# Editing a nanobody against ClpS

The target was the ATP-dependent Clp protease adapter protein ClpS from Shinella.

Target sequence: MSNGDTTLTPKTSTKPKLERPKLYKVLLVNDDYTPREFVVLVLKAVFRMAEETSYRVMMTAHKMGTCVVVICARDIAETKAKEATDLAKEAGYPLLFQTEPEE

Starting nanobody, numbered sequentially rather than by an antibody scheme: QVQLQESGGGLVQPGGSLRLSCAASGFTLSFSIMSWVRQAPGEGREWVSSIIADDDSTFYAKSVKGRFTIARDNVKNTLYLLMDSLKSDDTAVYYCAKYARTRRGSSRSWGQGTQVTVSS

Predicted complex (target, then binder):
Amino acid sequence: MSNGDTTLTPKTSTKPKLERPKLYKVLLVNDDYTPREFVVLVLKAVFRMAEETSYRVMMTAHKMGTCVVVICARDIAETKAKEATDLAKEAGYPLLFQTEPEE
Amino acid sequence: QVQLQESGGGLVQPGGSLRLSCAASGFTLSFSIMSWVRQAPGEGREWVSSIIADDDSTFYAKSVKGRFTIARDNVKNTLYLLMDSLKSDDTAVYYCAKYARTRRGSSRSWGQGTQVTVSS
């Protein structure tokens, strides 16, 4: 991926006010069946999360029931949540990632 | 298309060792996870180990951690599972799997499996 996001926002006054895109949370939902190491694998592989952070997110979901993984644009959030959930399903685990709007 | 072929299984006594191989052929994708998954008779699939191609991070199920080692050889395009201190509970068909991310989603390829039997 080249740094396409270095495309600067327009510096001109032709569009001085940009509406902030609606953002969505991706939530890791705890379950009692998916191995902890597999959860960390998914967080690293799908969400490109650092290993230490992945363990903390996994433990937070275990403790609190859910944990926010990432906040991003709706399309990206939905795609990654489905990708992560499907990866777990193919391995035989009920691990679930959900999306919800950020308010 | 990725094709996967496992080998190296066999009959071994408890405490013994085996090395499984998974030869991969086909095109290389920009991102992939390679995994070993096993299935004992009458049971569902059990994830054993994975390696992330980007940084060689390795992951192990609790039941095998410390006894099994996953490794890959990029030159030979081969995935290995080094199995030490084998127990009867390790008896299963072992499958190699490759998950790859594409622009349109993900893809999964599976091999045909290799039988590991641990008995005295």

All structures and binding effects described here were computed, not measured.

## Round 1: Y99->W

The edit Y99->W, in the binder's CDR3, was predicted to be helpful. The tyrosine had rested against target E83 and L87. Tryptophan kept L87, gave up E83 and reached target F38, E90 and A91. Its larger ring system probably covered this mostly nonpolar patch more fully. The W99 variant became the best design so far.

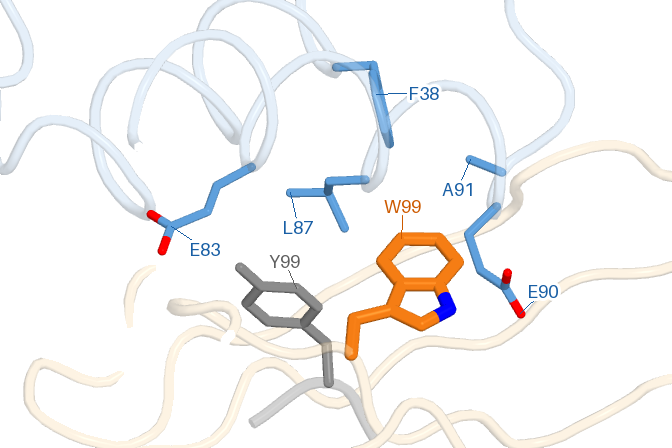
Y99->W beside target F38, E83, L87, E90 and A91, with the old side chain in gray, the new one in orange and target residues in blue. Dashes in these pictures mark polar contacts in a single prediction; the discussion ignores those that don't recur across predictions.

## Round 2: R108->L

With R108->L in CDR3, predicted affinity fell. Arginine had lain against target D86 and E90, whereas leucine touched only E90. Binder R101 and S106 gained interactions with target E83, but binder I52 lost target L41 and A45, and W99 lost target E90. A short, branched side chain may have suited this acidic surface less well than a long, flexible one. R108 stayed.

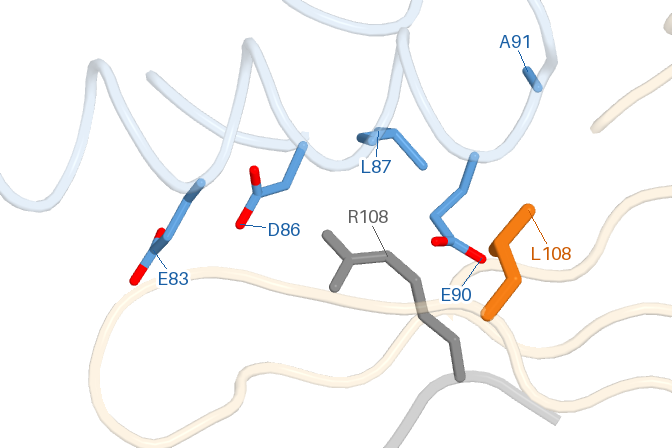
R108->L with target E83, D86, L87, E90 and A91.

## Round 3: I33->L/R108->F

Pairing I33->L in CDR1 with R108->F in CDR3 left predicted affinity about the same. Residue 33 moved from target A45 to L41 and L87, while residue 108 exchanged target D86 for L87 and stayed against E90. Binder R45 and R101 gained salt bridges to target E90 and E83, respectively, but W99 lost target E90 and A91.

The two edits could each have been neutral or could have offset one another. Neither was carried forward.

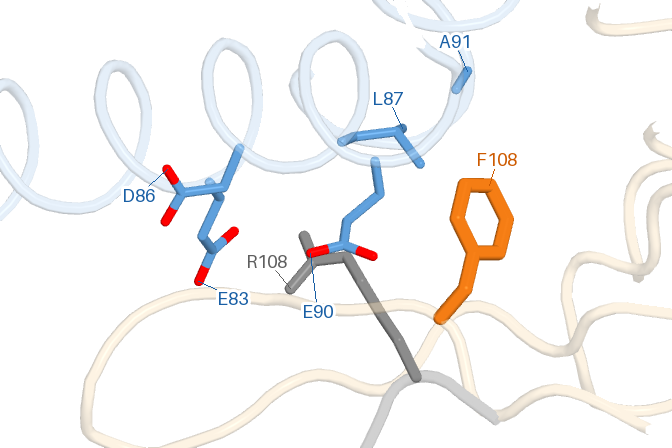
R108->F with target E83, D86, L87, E90 and A91.

## Round 4: W99->R

W99->R in CDR3 produced a far poorer predicted binder. Arginine still met target L87 and formed a salt bridge with E90, but the tryptophan's contacts with target F38 and A91 disappeared. A new charge pair apparently could not replace a broad ring on this nonpolar patch, and W99 was retained.

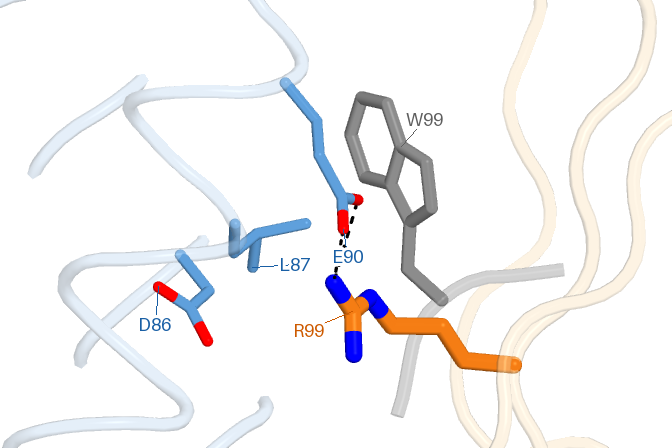
W99->R, with the old binder laid onto the new pose, near target D86, L87 and E90.

## Round 5: R104->Y/R108->M

Predicted affinity rose with the CDR3 pair R104->Y/R108->M. R104 had made no lasting contact with the target, and the tyrosine only grazed target K82 and D86. Methionine gave up the contact that R108 had made with target D86, but stayed against E90 and hydrogen-bonded to it through its own backbone.

Elsewhere, binder R101 gained packing and a salt bridge with target E83, and W99 traded target E90 and A91 for V46. The salt bridge from binder K65 to target E37 was lost. The loop may have settled into a better fit, though neither edit could be credited alone. Both joined W99 in the best design so far.

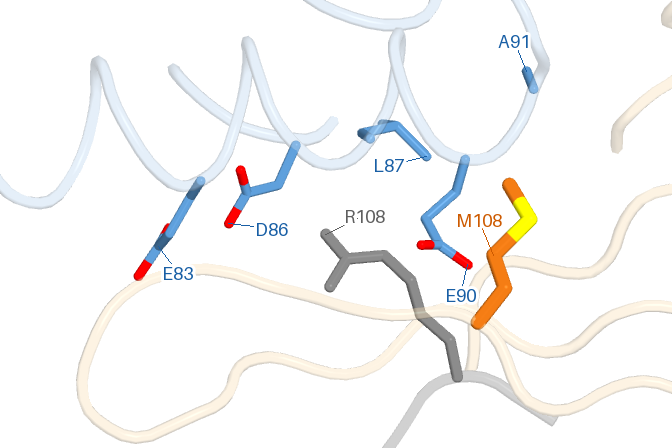
R108->M with target E83, D86, L87, E90 and A91.

## Round 6: S32->F

The CDR1 edit S32->F was predicted to be harmful. Neither serine nor phenylalanine touched the target consistently, so the contacts did not explain the decline. S32 was kept.

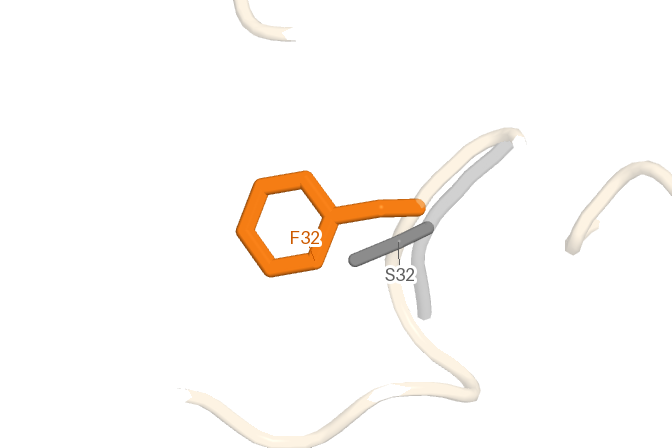
S32->F, with no target residue close enough to be drawn.

## Round 7: S107->Y

S107->Y in CDR3 made a poorer predicted binder. Tyrosine leaned on target E90, which serine had only brushed. However, the neighboring binder residue S106 lost its hydrogen bonds to the backbone of target E83 and L87, and W99 shifted from target V46 to L41. Making room for the ring probably cost the loop more than the added contact returned. The edit was dropped.

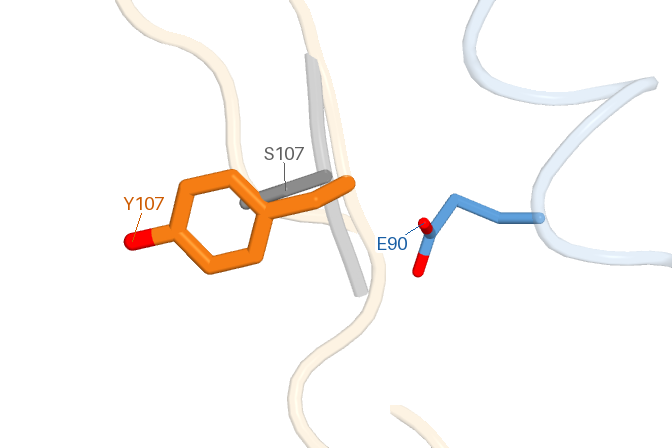
S107->Y beside target E90.

## Round 8: I52->F/S106->H

Predicted affinity fell sharply when I52->F in CDR2 was combined with S106->H in CDR3. Phenylalanine met the same target residues as isoleucine: L41, K44 and A45. S106 had hydrogen-bonded to the backbone of target E83 and L87 and, through its own backbone, to D86. Histidine replaced that network with a hydrogen bond to E83 and packing against L87. Binder W99 also moved from target V46 to L41 and A45.

Losing the serine's close polar fit was a plausible cause, but crowding at position 52 could not be excluded. Both edits were discarded.

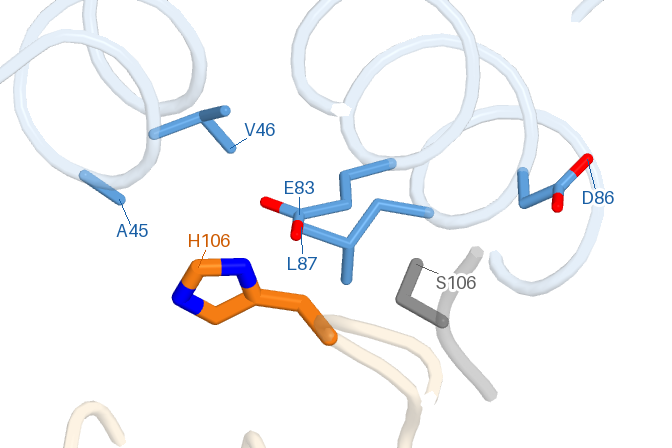
S106->H with target A45, V46, E83, D86 and L87.

## Round 9: S50->T/Y104->F

Together, S50->T in CDR2 and Y104->F in CDR3 were predicted to be harmful. Threonine sat against target L41 as serine had. Where Y104 had skimmed target K82 and D86, F104 made a backbone hydrogen bond to K82. Binder S106 now packed against target L87 but lost the hydrogen bond to its backbone, and W99 exchanged target V46 for L41.

These conservative changes seemed enough to disturb the seating of CDR3, although their separate effects were unknown. The best design so far kept S50 and Y104.

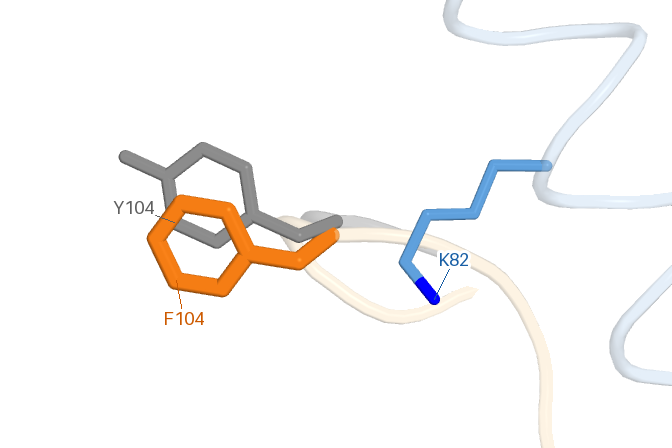
Y104->F beside target K82.

## Round 10: G105->K

G105->K in CDR3 was predicted to be very harmful. Glycine had lightly touched target K82, E83 and D86, while lysine found no stable partner despite the nearby acids. Binder S106 lost its hydrogen bonds to target D86 and the L87 backbone, and a restored salt bridge between binder K65 and target E37 did not compensate. Glycine may have allowed a close approach or a backbone turn that a side chain hindered. G105 remained.

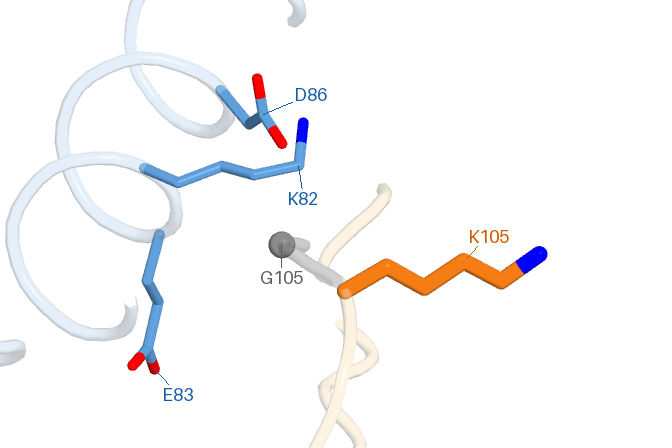
G105->K with target K82, E83 and D86.

## Round 11: I33->L

On its own, the CDR1 edit I33->L gave a better predicted binder. Isoleucine had contacted target A45, whereas leucine reached target L87, which binder W99 also touched. Moving the side chain's branch point outward probably improved the nonpolar fit, even though binder S106 lost its hydrogen bond to the L87 backbone.

The same edit had brought no net gain in round 3, alongside R108->F and in an earlier background, so a neutral pair need not rule out its members. L33 entered the best design so far.

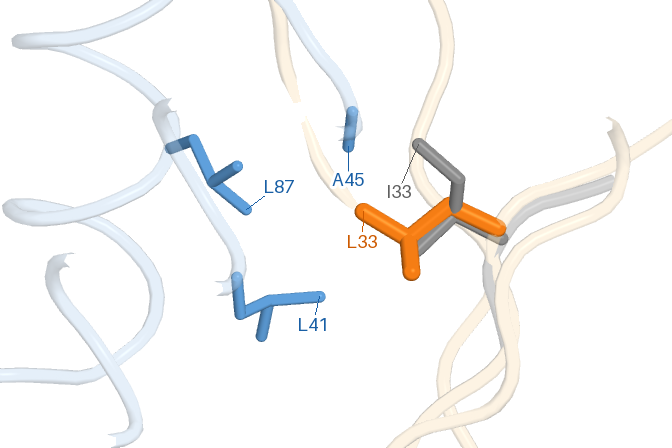
I33->L with target L41, A45 and L87.

## Round 12: S107->R

After S107->R in CDR3, predicted affinity fell. Like serine, arginine only grazed target E90, and it formed no salt bridge there. Binder W99 gained contacts with target E83 and D86 but lost V46, and binder K65 paired with target E37. Meanwhile, binder I52 lost target L41, and S106 lost its hydrogen bond to the target E83 backbone.

Tyrosine at 107 had broken that same bond, suggesting that large side chains here displaced the neighboring serine. S107 was retained.

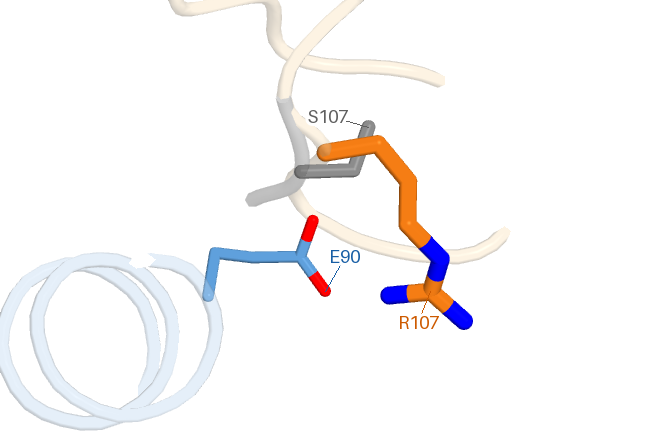
S107->R beside target E90.

## Round 13: D54->E

The CDR2 edit D54->E was predicted to be harmless, but brought no clear gain. Both acids formed a salt bridge with target R48, whose flexible side chain could presumably accommodate either length. The design kept D54.

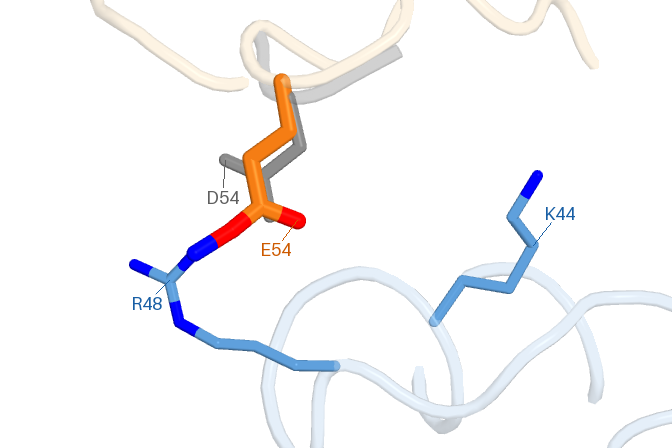
D54->E with target K44 and R48.

## Round 14: T58->I

T58->I in CDR2 raised predicted affinity. Neither residue made a persistent target contact, so the contacts offered no explanation. An indirect effect was conceivable, since the flanking binder residues S57 and F59 both met target K44. I58 was carried forward in the best design so far.

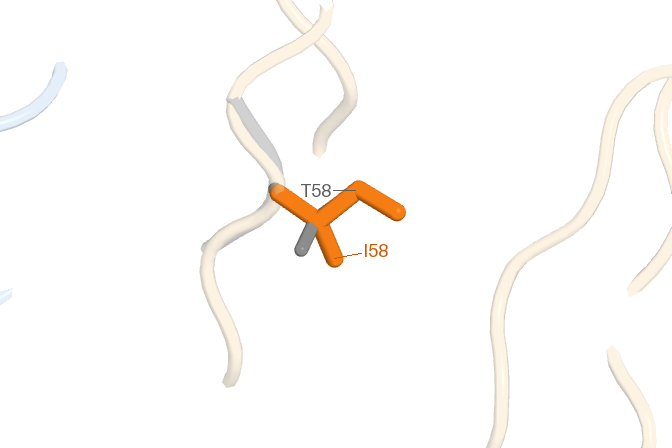
T58->I, with no target residue near enough to appear.

## Round 15: W99->F

With W99->F in CDR3, the nanobody became a much poorer predicted binder. Tryptophan had spanned target V46 and L87, but phenylalanine reached only L87, and binder M108 lost its backbone hydrogen bond to target E90. Taken with the tyrosine and arginine results, this suggested that the site favored the size and shape of tryptophan's double ring, and that aromatic character alone was insufficient. W99 stayed.

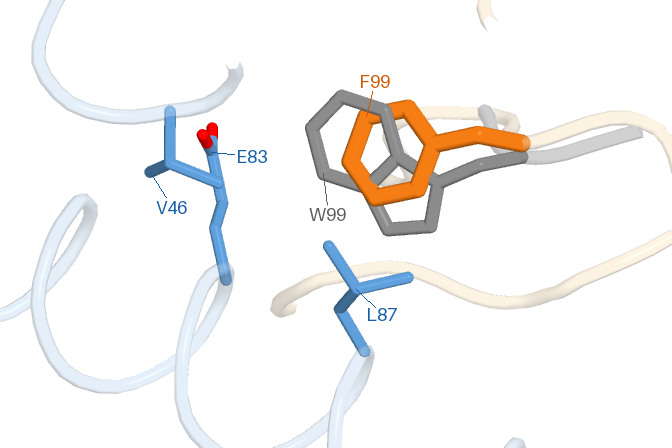
W99->F with target V46, E83 and L87.

## Round 16: Y104->D

Predicted affinity was essentially unchanged by Y104->D in CDR3. Aspartate, like tyrosine, made only glancing contact with target K82 and D86. That such different side chains fared alike suggested that the ring contributed little at this edge of the interface. Y104 was left in place.

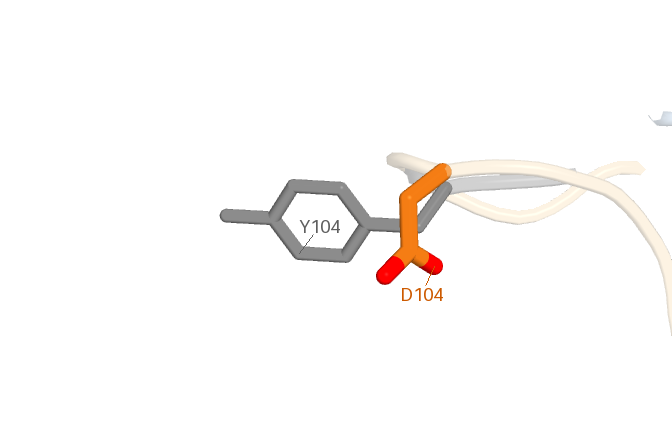
Y104->D, with no target residue close enough to be drawn.

## Round 17: G105->D

The CDR3 edit G105->D caused a large fall in predicted affinity. Aspartate lost the glycine's light contacts with target K82, E83 and D86. Binder S106 gained a hydrogen bond to target D86 but lost the one to the E83 backbone. Binder R101 stopped packing against target E83, bonded to the A45 backbone and came near the like-charged target R48. Binder I52 also lost target K44.

Since both a positive and a negative residue had fared badly at 105, the likelier problem was the loss of glycine's small size or flexibility. The edit was not kept.

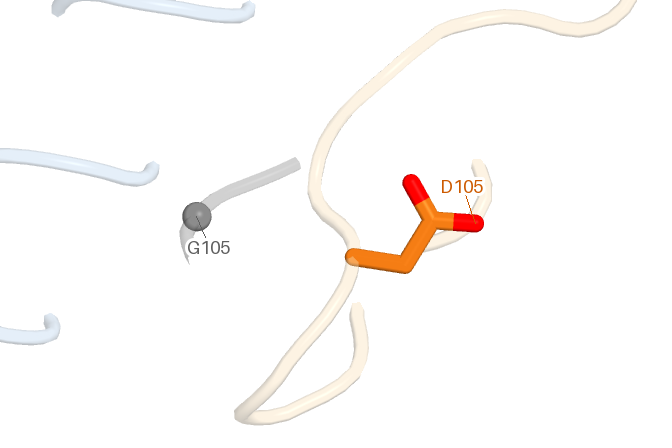
G105->D, with the old binder laid onto the new pose and no target residue close enough to be drawn.

## The final design: I33->L/T58->I/Y99->W/R104->Y/R108->M

The best design overall emerged from round 14. It was a far better predicted binder than the starting nanobody, and its interface was modelled with confidence.

Final sequence: QVQLQESGGGLVQPGGSLRLSCAASGFTLSFSLMSWVRQAPGEGREWVSSIIADDDSIFYAKSVKGRFTIARDNVKNTLYLLMDSLKSDDTAVYYCAKWARTRYGSSMSWGQGTQVTVSS

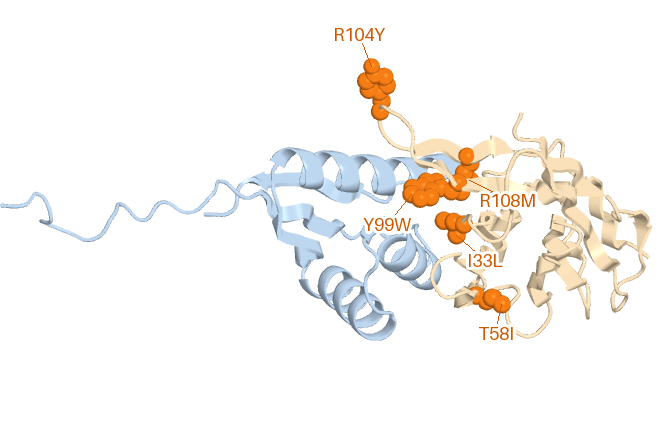
The final complex, with the target in pale blue, the binder in pale orange and the side chains that differ from the start as orange spheres.

## What ClpS wanted from a binder

The predictions favored nonpolar cover of the target's helices, with tryptophan at binder position 99 spanning target V46 and L87, and leucine at 33 joining it on L87. Binder W47, S50, I52 and F59 gathered around target L41. Polar contacts bordered these patches: binder D55 and S57 met target K44, and either acid at 54 paired with target R48.

Along the target's acidic stretch, the favored design placed binder R101 against E83 and used S106 to hydrogen-bond with E83 and D86. Binder R45, M108 and W110 engaged target E90. Methionine at 108 was tested only together with tyrosine at 104, a peripheral position that also accepted aspartate. Isoleucine at 58 was favored without any steady target contact.

The predictions argued against replacing binder W99, putting leucine at 108 or phenylalanine at 32, and making the paired changes I52->F/S106->H or S50->T/Y104->F. They also favored keeping the binder's G105, S106 and S107 small. Every design that enlarged one of them disturbed the hydrogen bonds at position 106 and had lower predicted affinity, even when new contacts appeared.